# Antibody Fv variants against a HEPN domain-containing protein

The target is a HEPN domain-containing protein from Eubacteriales.

Target sequence: MIKNNYLDIAKNDLAYLESVLASGNTFYNQLAVQCQQVAEKYLKGYLEACFLDEDVSDLLRKHNMKKIASRMNSWKPELSLDTVGLAYLTDFYYDARYPGDDFYTVTKEDFEKCQSIMYDTISKLNELPIN

Starting Fv, numbered sequentially along each chain: VH: QITLKESGPTLVKPTQTLTLTCTVSGFSLTKFNINWIRQPPGKALEWLGVISHKDAILYNAAFMSRLTITKDNSKNQVVLTMNNMDPVDTATYYCARPLTSNTTDRFAYWGQGTLVTVSS VL: DIQMTQSPSSLSASVGDRVTITCKASQDIDDDLAWYQQKPGKAPKLLIYDASTRATGVPDRFSGSGYGTDFTFTISSLQPEDIATYFCQQYESYPFTFGQGTKLEIK

Here is the predicted structure of the unmutated complex.
Amino acid sequence: MIKNNYLDIAKNDLAYLESVLASGNTFYNQLAVQCQQVAEKYLKGYLEACFLDEDVSDLLRKHNMKKIASRMNSWKPELSLDTVGLAYLTDFYYDARYPGDDFYTVTKEDFEKCQSIMYDTISKLNELPIN
Amino acid sequence: QITLKESGPTLVKPTQTLTLTCTVSGFSLTKFNINWIRQPPGKALEWLGVISHKDAILYNAAFMSRLTITKDNSKNQVVLTMNNMDPVDTATYYCARPLTSNTTDRFAYWGQGTLVTVSS
Amino acid sequence: DIQMTQSPSSLSASVGDRVTITCKASQDIDDDLAWYQQKPGKAPKLLIYDASTRATGVPDRFSGSGYGTDFTFTISSLQPEDIATYFCQQYESYPFTFGQGTKLEIK
Repeated sequence: MIKNNYLDIAKNDLAYLESVLASGNTFYNQLAVQCQQVAEKYLKGYLEACFLDEDVSDLLRKHNMKKIASRMNSWKPELSLDTVGLAYLTDFYYDARYPGDDFYTVTKEDFEKCQSIMYDTISKLNELPIN
Repeated sequence: QITLKESGPTLVKPTQTLTLTCTVSGFSLTKFNINWIRQPPGKALEWLGVISHKDAILYNAAFMSRLTITKDNSKNQVVLTMNNMDPVDTATYYCARPLTSNTTDRFAYWGQGTLVTVSS
Repeated sequence: DIQMTQSPSSLSASVGDRVTITCKASQDIDDDLAWYQQKPGKAPKLLIYDASTRATGVPDRFSGSGYGTDFTFTISSLQPEDIATYFCQQYESYPFTFGQGTKLEIK
């Protein structure tokens, strides 16, 4: 049962993504969008769990992961989130899903970058203590 | 002591490729991002791009067809390559490090800059 | 791209004067704004970040304020060594962009 918080939803989304990849799925536009969503929800999940003394309400409403991660790095510099990578990943949500001048067909190489950024972010966040 | 130093040619002919090297000291490229910024004479600074501590790269869209940024963590070097130089690309080129680890936004440490003149 | 517009483009003031420079962003950038000082032939020096936070070692006479789109940089009592060009920079989103600069001169 998924609890109504970002971290539990993020873990469920990751499990779904990993299951889809294990089956040989190559729909890279949708897969890149999933990487973006997992990363955003992990960031927000750790904001809710580990930054209770900070006013995080504005960050929880944002979708710009560079901004979210930059603020988290300012509060915990040892976290060392890759704000450049997260900025790259942020744009795939719209550019891989919607028609328009910015529409982009995601290659395997692009997806592998998205995946690498997602896992790097998760790995760094998981080093935070949850109490 | 944190230092950054740009090196490379100071005179380039139109259509040639510029290669600049930023050599850093006092910090690790595995922990800090490096930005490239230029300033045409008498004009505003222009952000060119960034390479992150995890090798993620972003370019300014105005330049991205001509730019490549690479780095070698073991040599403490970040390299800017800019193709098809034009006289309007005459500028002082800086590399810069942000204030805090893995951010790209508040440029607290700058190299001294190198003036690159593009003329025939 | 977010455009940063500074006013005035140049300014002449006397030692001891209060100097005010403004910077306007073309869209909301929260407080993600920095101010730099650049002297001729030198790299920029970070003075203010997060709109109002002084960088380490920056004298108290330098201050900044603002939120959203309108930002102000103030030198409370101008000193001879403050002759420079001053720039704002936004870092809310890529590409990072800079104001055109304000050239400060002593009368």

All structures and effects on binding here are computed predictions, plausible but not measured.

## CDR-H2 and the surrounding loops

The first variant combines VH K54R and VL Y94F. VH K54 rests on target D82 and forms a salt bridge with target D120, while VL Y94 lies against target K66 and A87. Should these swaps be made, recognition of the target is predicted to continue about unaltered, so the starting design remains the baseline. Both new residues keep those contacts, suggesting that the tyrosine hydroxyl is dispensable. The arginine also leans on target D120 but nears the like charge of target K124.

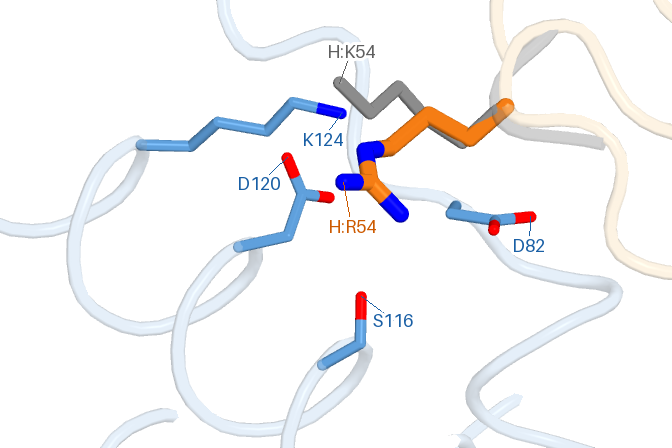
VH K54R beside target D82, D120 and K124, with the old side chain gray, the new one orange and target residues blue. In every panel, a dashed line is a polar contact in that particular model; only those that persist from model to model count as bonds in the text.

VH H53E replaces a histidine hydrogen-bonded to the backbone of target S80, and its partner VH D105L replaces an aspartate grazing target K66 and S70. In this variant, the modelled bond with the target is far weaker than in the baseline. No reliable binding pose emerges, and either swap could be responsible.

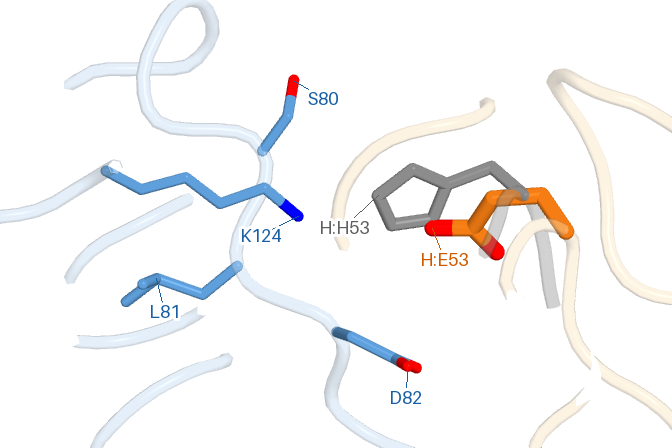
VH H53E beside target S80, L81, D82 and K124.

Next come VH I57K, at a residue just brushing target V84, and VL D32E, at one salt-bridged to target K67. This form is predicted to perform on a par with the baseline. The new lysine stays peripheral, while the longer glutamate reaches both target K66 and K67, so either acid appears to serve.

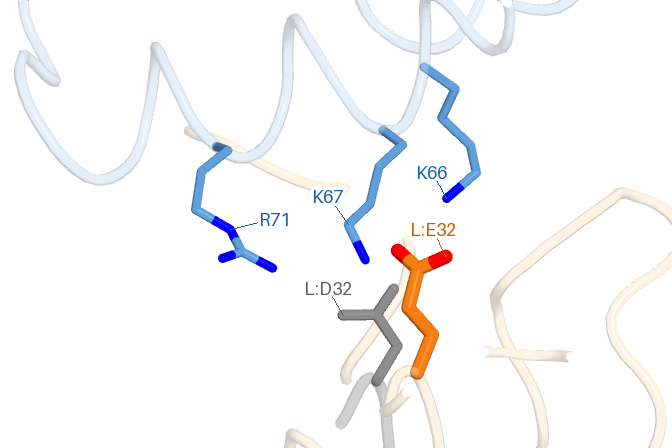
VL D32E beside target K66, K67 and R71.

VH N33L and VH N102S replace two asparagines, the first skimming target T83 and V84, the second resting on target N73. Computed binding strength seems level with the baseline. Leucine and serine make much the same contacts, so neither amide looks essential. Elsewhere, VH K54 comes near the like-charged target K124.

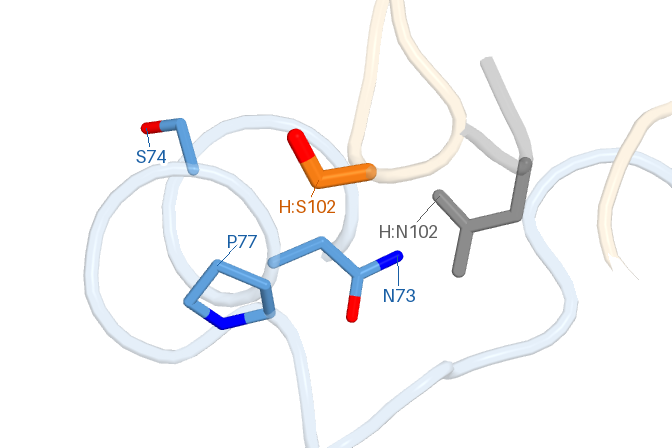
VH N102S beside target N73, S74 and P77.

VH S52Y and VH H53K alter neighbors in CDR-H2. The serine hydrogen-bonds to target D82 and touches target V84, and the histidine bonds to the target S80 backbone. One would expect this variant to bind far more weakly than the baseline. The complex cannot be modelled with confidence. Tyrosine may be too bulky for the serine's place, or losing the histidine may be the cost.

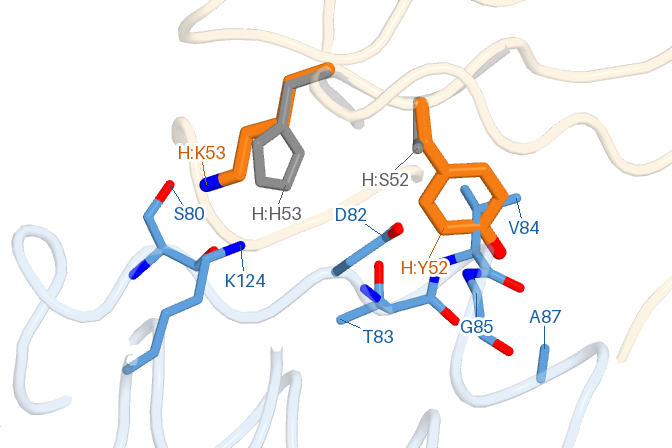
VH S52Y and H53K beside target S80, D82 and V84.

## CDR-L1, CDR-L3 and CDR-H3

VL D30P and VL D32N change two CDR-L1 aspartates. Both form salt bridges with target K67, and VL D30 also pairs with target K62. Should both swaps be made, predicted recognition deteriorates sharply, with no dependable pose. Removing the acids opposite these lysines is a likely cause, though proline could also distort the loop.

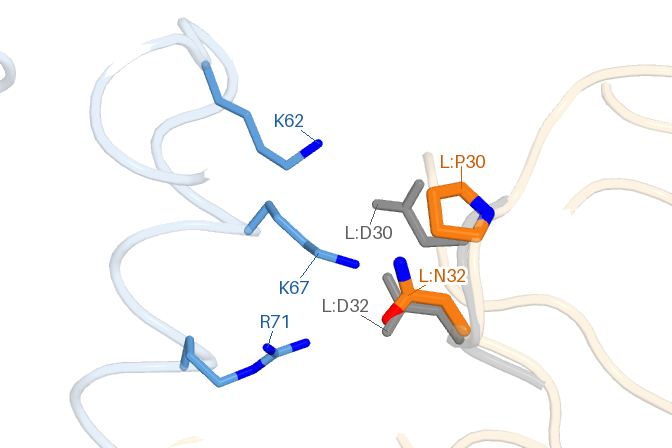
VL D30P and D32N beside target K62, K67 and R71.

VH N102Q lengthens the residue lying on target N73, and VL Y91E replaces one whose backbone hydrogen-bonds to target K66. In this variant, the predicted bond is about as strong as in the baseline. Glutamine reaches target P77 too, and the backbone bond survives, presumably because it needs no particular side chain. VL D32 loses its packing against target K67, and VL E92 its backbone bond to target N64.

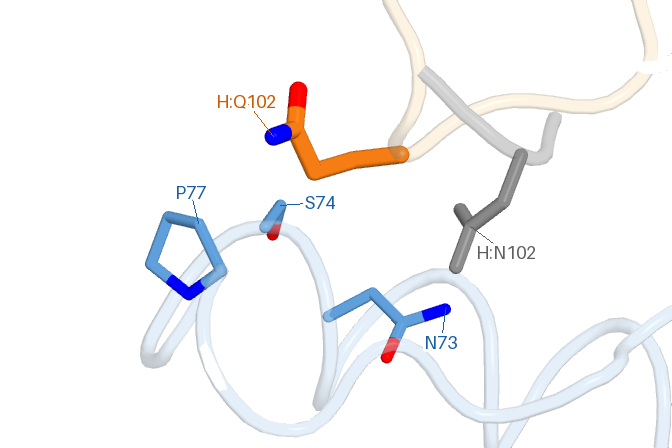
VH N102Q beside target N73, S74 and P77.

VH I57T is paired with VH D105L. The isoleucine only brushes target V84, and the aspartate target K66 and S70. This form is modelled to perform far worse than the baseline and finds no convincing placement. Both variants containing VH D105L fare badly, hinting that an acid matters near target K66, although neither isolates the swap.

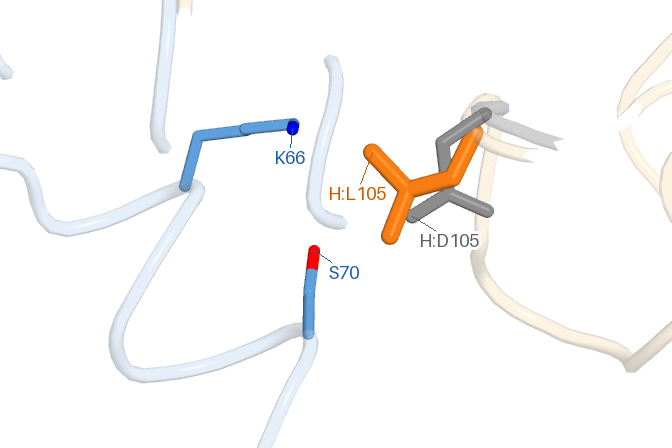
VH D105L beside target K66 and S70.

VH K31D in CDR-H1 and VH T103V in CDR-H3 change residues with no lasting target contact. Predicted binding strength seems higher than for the baseline, and both swaps carry forward. The aspartate still makes no regular contact and the valine only grazes target N73, so their contacts explain little. A more negative binder may suit this lysine-rich site.

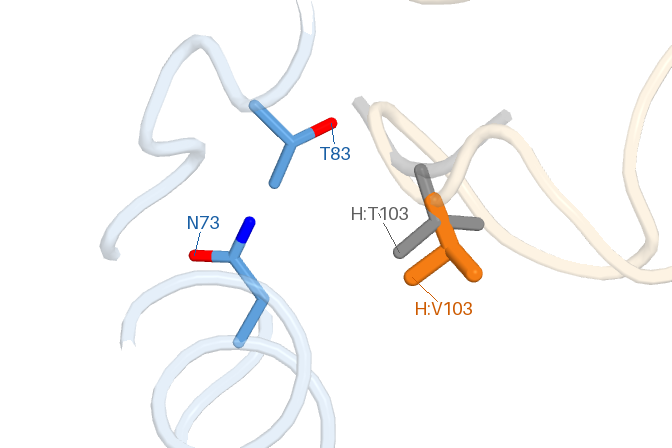
VH T103V beside target N73 and T83.

On the new baseline, VL D30K reverses the charge paired with target K62, while VL S93R replaces a serine without a consistent partner. One would expect this variant to bind far more weakly. VL K30 now faces target K62, and their repulsion is a plausible cause, while the arginine merely skims target N64. VL E92 trades its backbone bond to target N64 for a salt bridge with target K67.

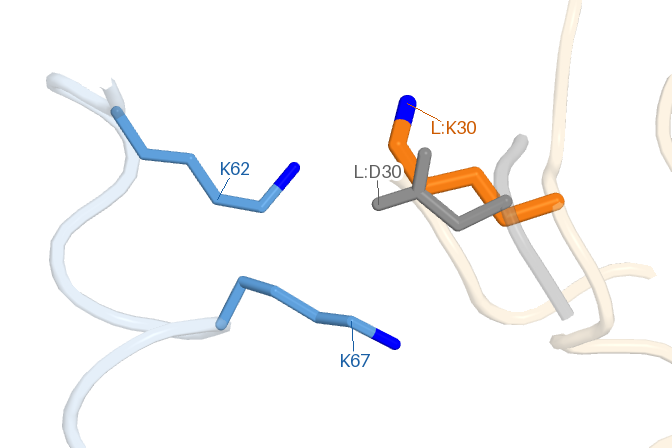
VL D30K beside target K62 and K67.

VL D30W and VL F96W put tryptophans in place of the acid paired with target K62 and the ring resting on target K66. Should they be made, recognition is predicted to deteriorate greatly. VL W30 spreads over target D58, L59, K62 and K67, and VL W96 still meets target K66. The added packing may be no substitute for a salt bridge, or the larger CDR-L3 ring may fit poorly.

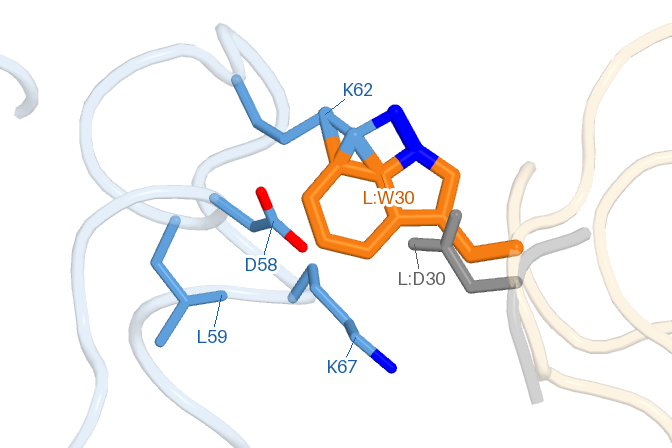
VL D30W beside target D58, L59, K62 and K67.

VH V103L comes with VH D105K. The valine grazes target N73, and in this baseline the aspartate forms a salt bridge with target K66. In this variant, the computed bond is far weaker, and the pose is uncertain. A lysine facing target K66 would turn attraction into repulsion, consistent with the earlier losses on removing this acid.

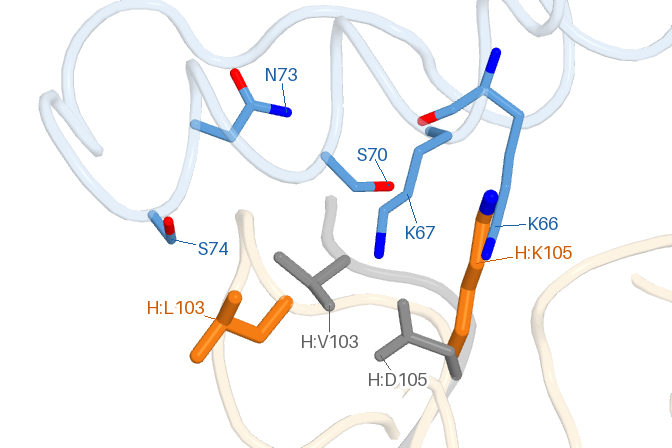
VH V103L and D105K beside target K66, S70 and N73.

VH T104L replaces a threonine lightly touching target K66 and T83, and VL F96Q replaces the ring against target K66. This form is predicted to perform far worse than the baseline, leaving no trustworthy contacts to inspect. Together with the tryptophan variant, it suggests a preference for VL F96, though partner swaps cloud both results.

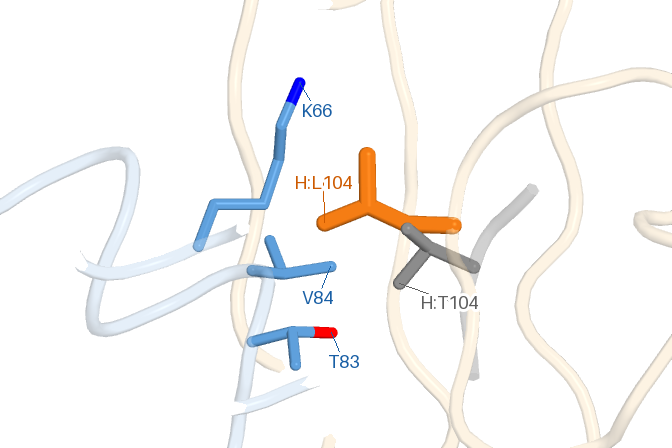
VH T104L beside target K66, T83 and V84.

## The CDR-H3 tip and other peripheral positions

VH S101A and VH N102G shrink adjacent residues. The serine has no stable contact, while the asparagine now hydrogen-bonds to target S80. Modelled binding strength seems higher than for the baseline, and both swaps are kept. The alanine has no partner either, but the glycine backbone hydrogen-bonds to target N73 and T83. The pair may let the loop settle more snugly against the target.

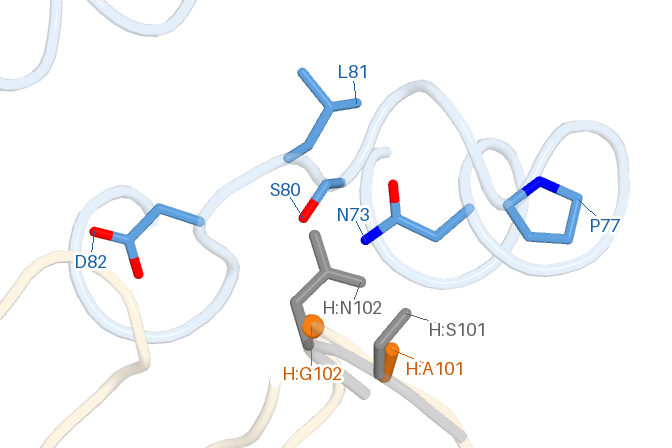
VH S101A and N102G beside target N73, P77 and S80.

VH T100E and VH R106A change two CDR-H3 residues without persistent target contacts. One would expect this variant to bind more tightly, and it becomes the baseline. Neither new residue engages the target, but VH V103 now presses on target N73 and S74, and VL F96 regains its packing against target K66. VH G102 loses its bond to target T83, and VL D32 its packing against target K67. The benefit is probably indirect, through loop shape or added negative charge.

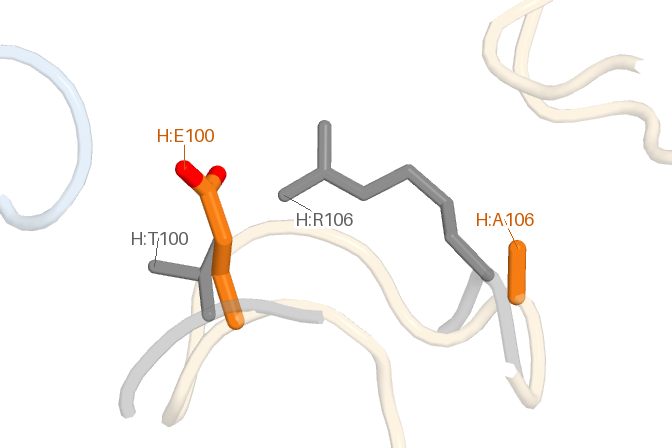
VH T100E and R106A, with no target residue near enough to draw.

VH K54E reverses the charge that rests on target D82 and pairs with target D120, while VH A101T changes a residue now skimming target N73. Should these swaps be made, predicted recognition stays about the same, and the baseline stands. The threonine has no steady partner. The glutamate sits near the like-charged target D120 but bridges to target K124, which may explain why either charge is tolerated.

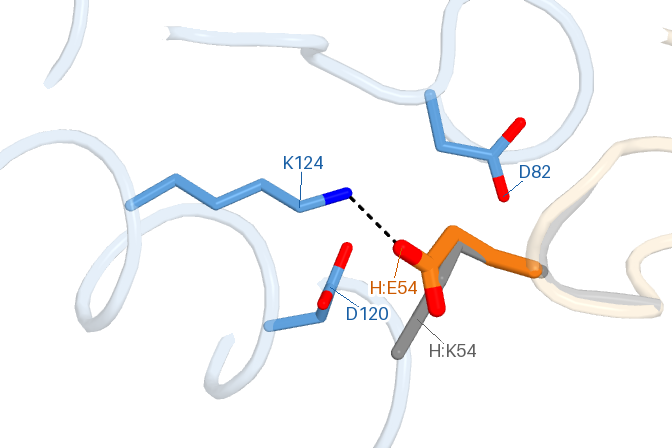
VH K54E beside target D82, D120 and K124.

VH G102L and VL Y91Q replace residues whose backbones hydrogen-bond to target N73 and K66, respectively. In this variant, the modelled bond is about as strong as in the baseline, which is retained. Both backbone bonds persist, so glycine itself seems unnecessary. Leucine adds packing against target N73 and S80, and VL E92 against target K67, while VH K54 lifts off target D82.

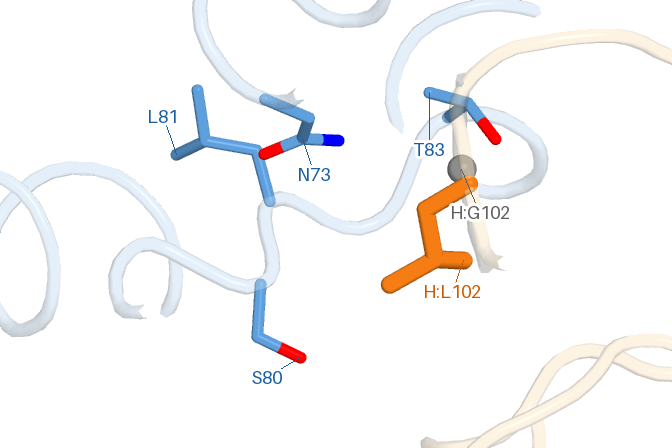
VH G102L beside target N73, S80, L81 and T83.

## The whole interface

The best design carries VH K31D, T100E, S101A, N102G, T103V and R106A, with VL unchanged. It is predicted to bind far better than the start, with a confidently modelled interface.

Final Fv: VH: QITLKESGPTLVKPTQTLTLTCTVSGFSLTDFNINWIRQPPGKALEWLGVISHKDAILYNAAFMSRLTITKDNSKNQVVLTMNNMDPVDTATYYCARPLEAGVTDAFAYWGQGTLVTVSS VL: DIQMTQSPSSLSASVGDRVTITCKASQDIDDDLAWYQQKPGKAPKLLIYDASTRATGVPDRFSGSGYGTDFTFTISSLQPEDIATYFCQQYESYPFTFGQGTKLEIK

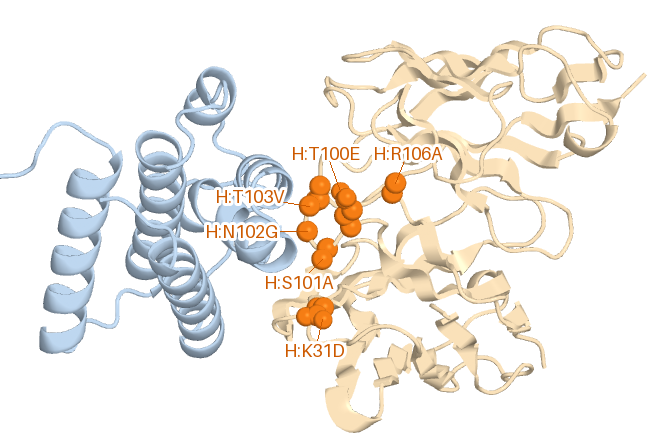
The final complex, with the target pale blue, the binder pale orange and side chains that differ from the start as orange spheres.

The predictions favor acids facing the target's lysines: VL D30 at target K62 and K67, aspartate or glutamate at VL 32 for target K67, and VH D105 at target K66. Aromatic rings also flank target K66, with phenylalanine apparently preferred at VL 96 and either tyrosine or phenylalanine at VL 94.

In CDR-H2, they favor keeping the small VH S52 and the polar VH H53 for hydrogen bonds to target D82 and S80. The nonpolar VH V50, A56 and L58, which no variant alters, surround target V84. In CDR-H3, the favored design has a backbone bond from VH 102 to target N73 and a valine at VH 103 against target N73 and S74. More negative charge just outside the contact surface also accompanies predicted gains, while VH 54, VH 102 and VL 91 accept varied side chains.

Because every swap comes with a partner, these preferences remain inferences. The predictions argue against neutralizing or reversing the acids at VL 30 and VH 105, adding bulk at VH 52 or VH 104, and replacing VH H53 or VL F96.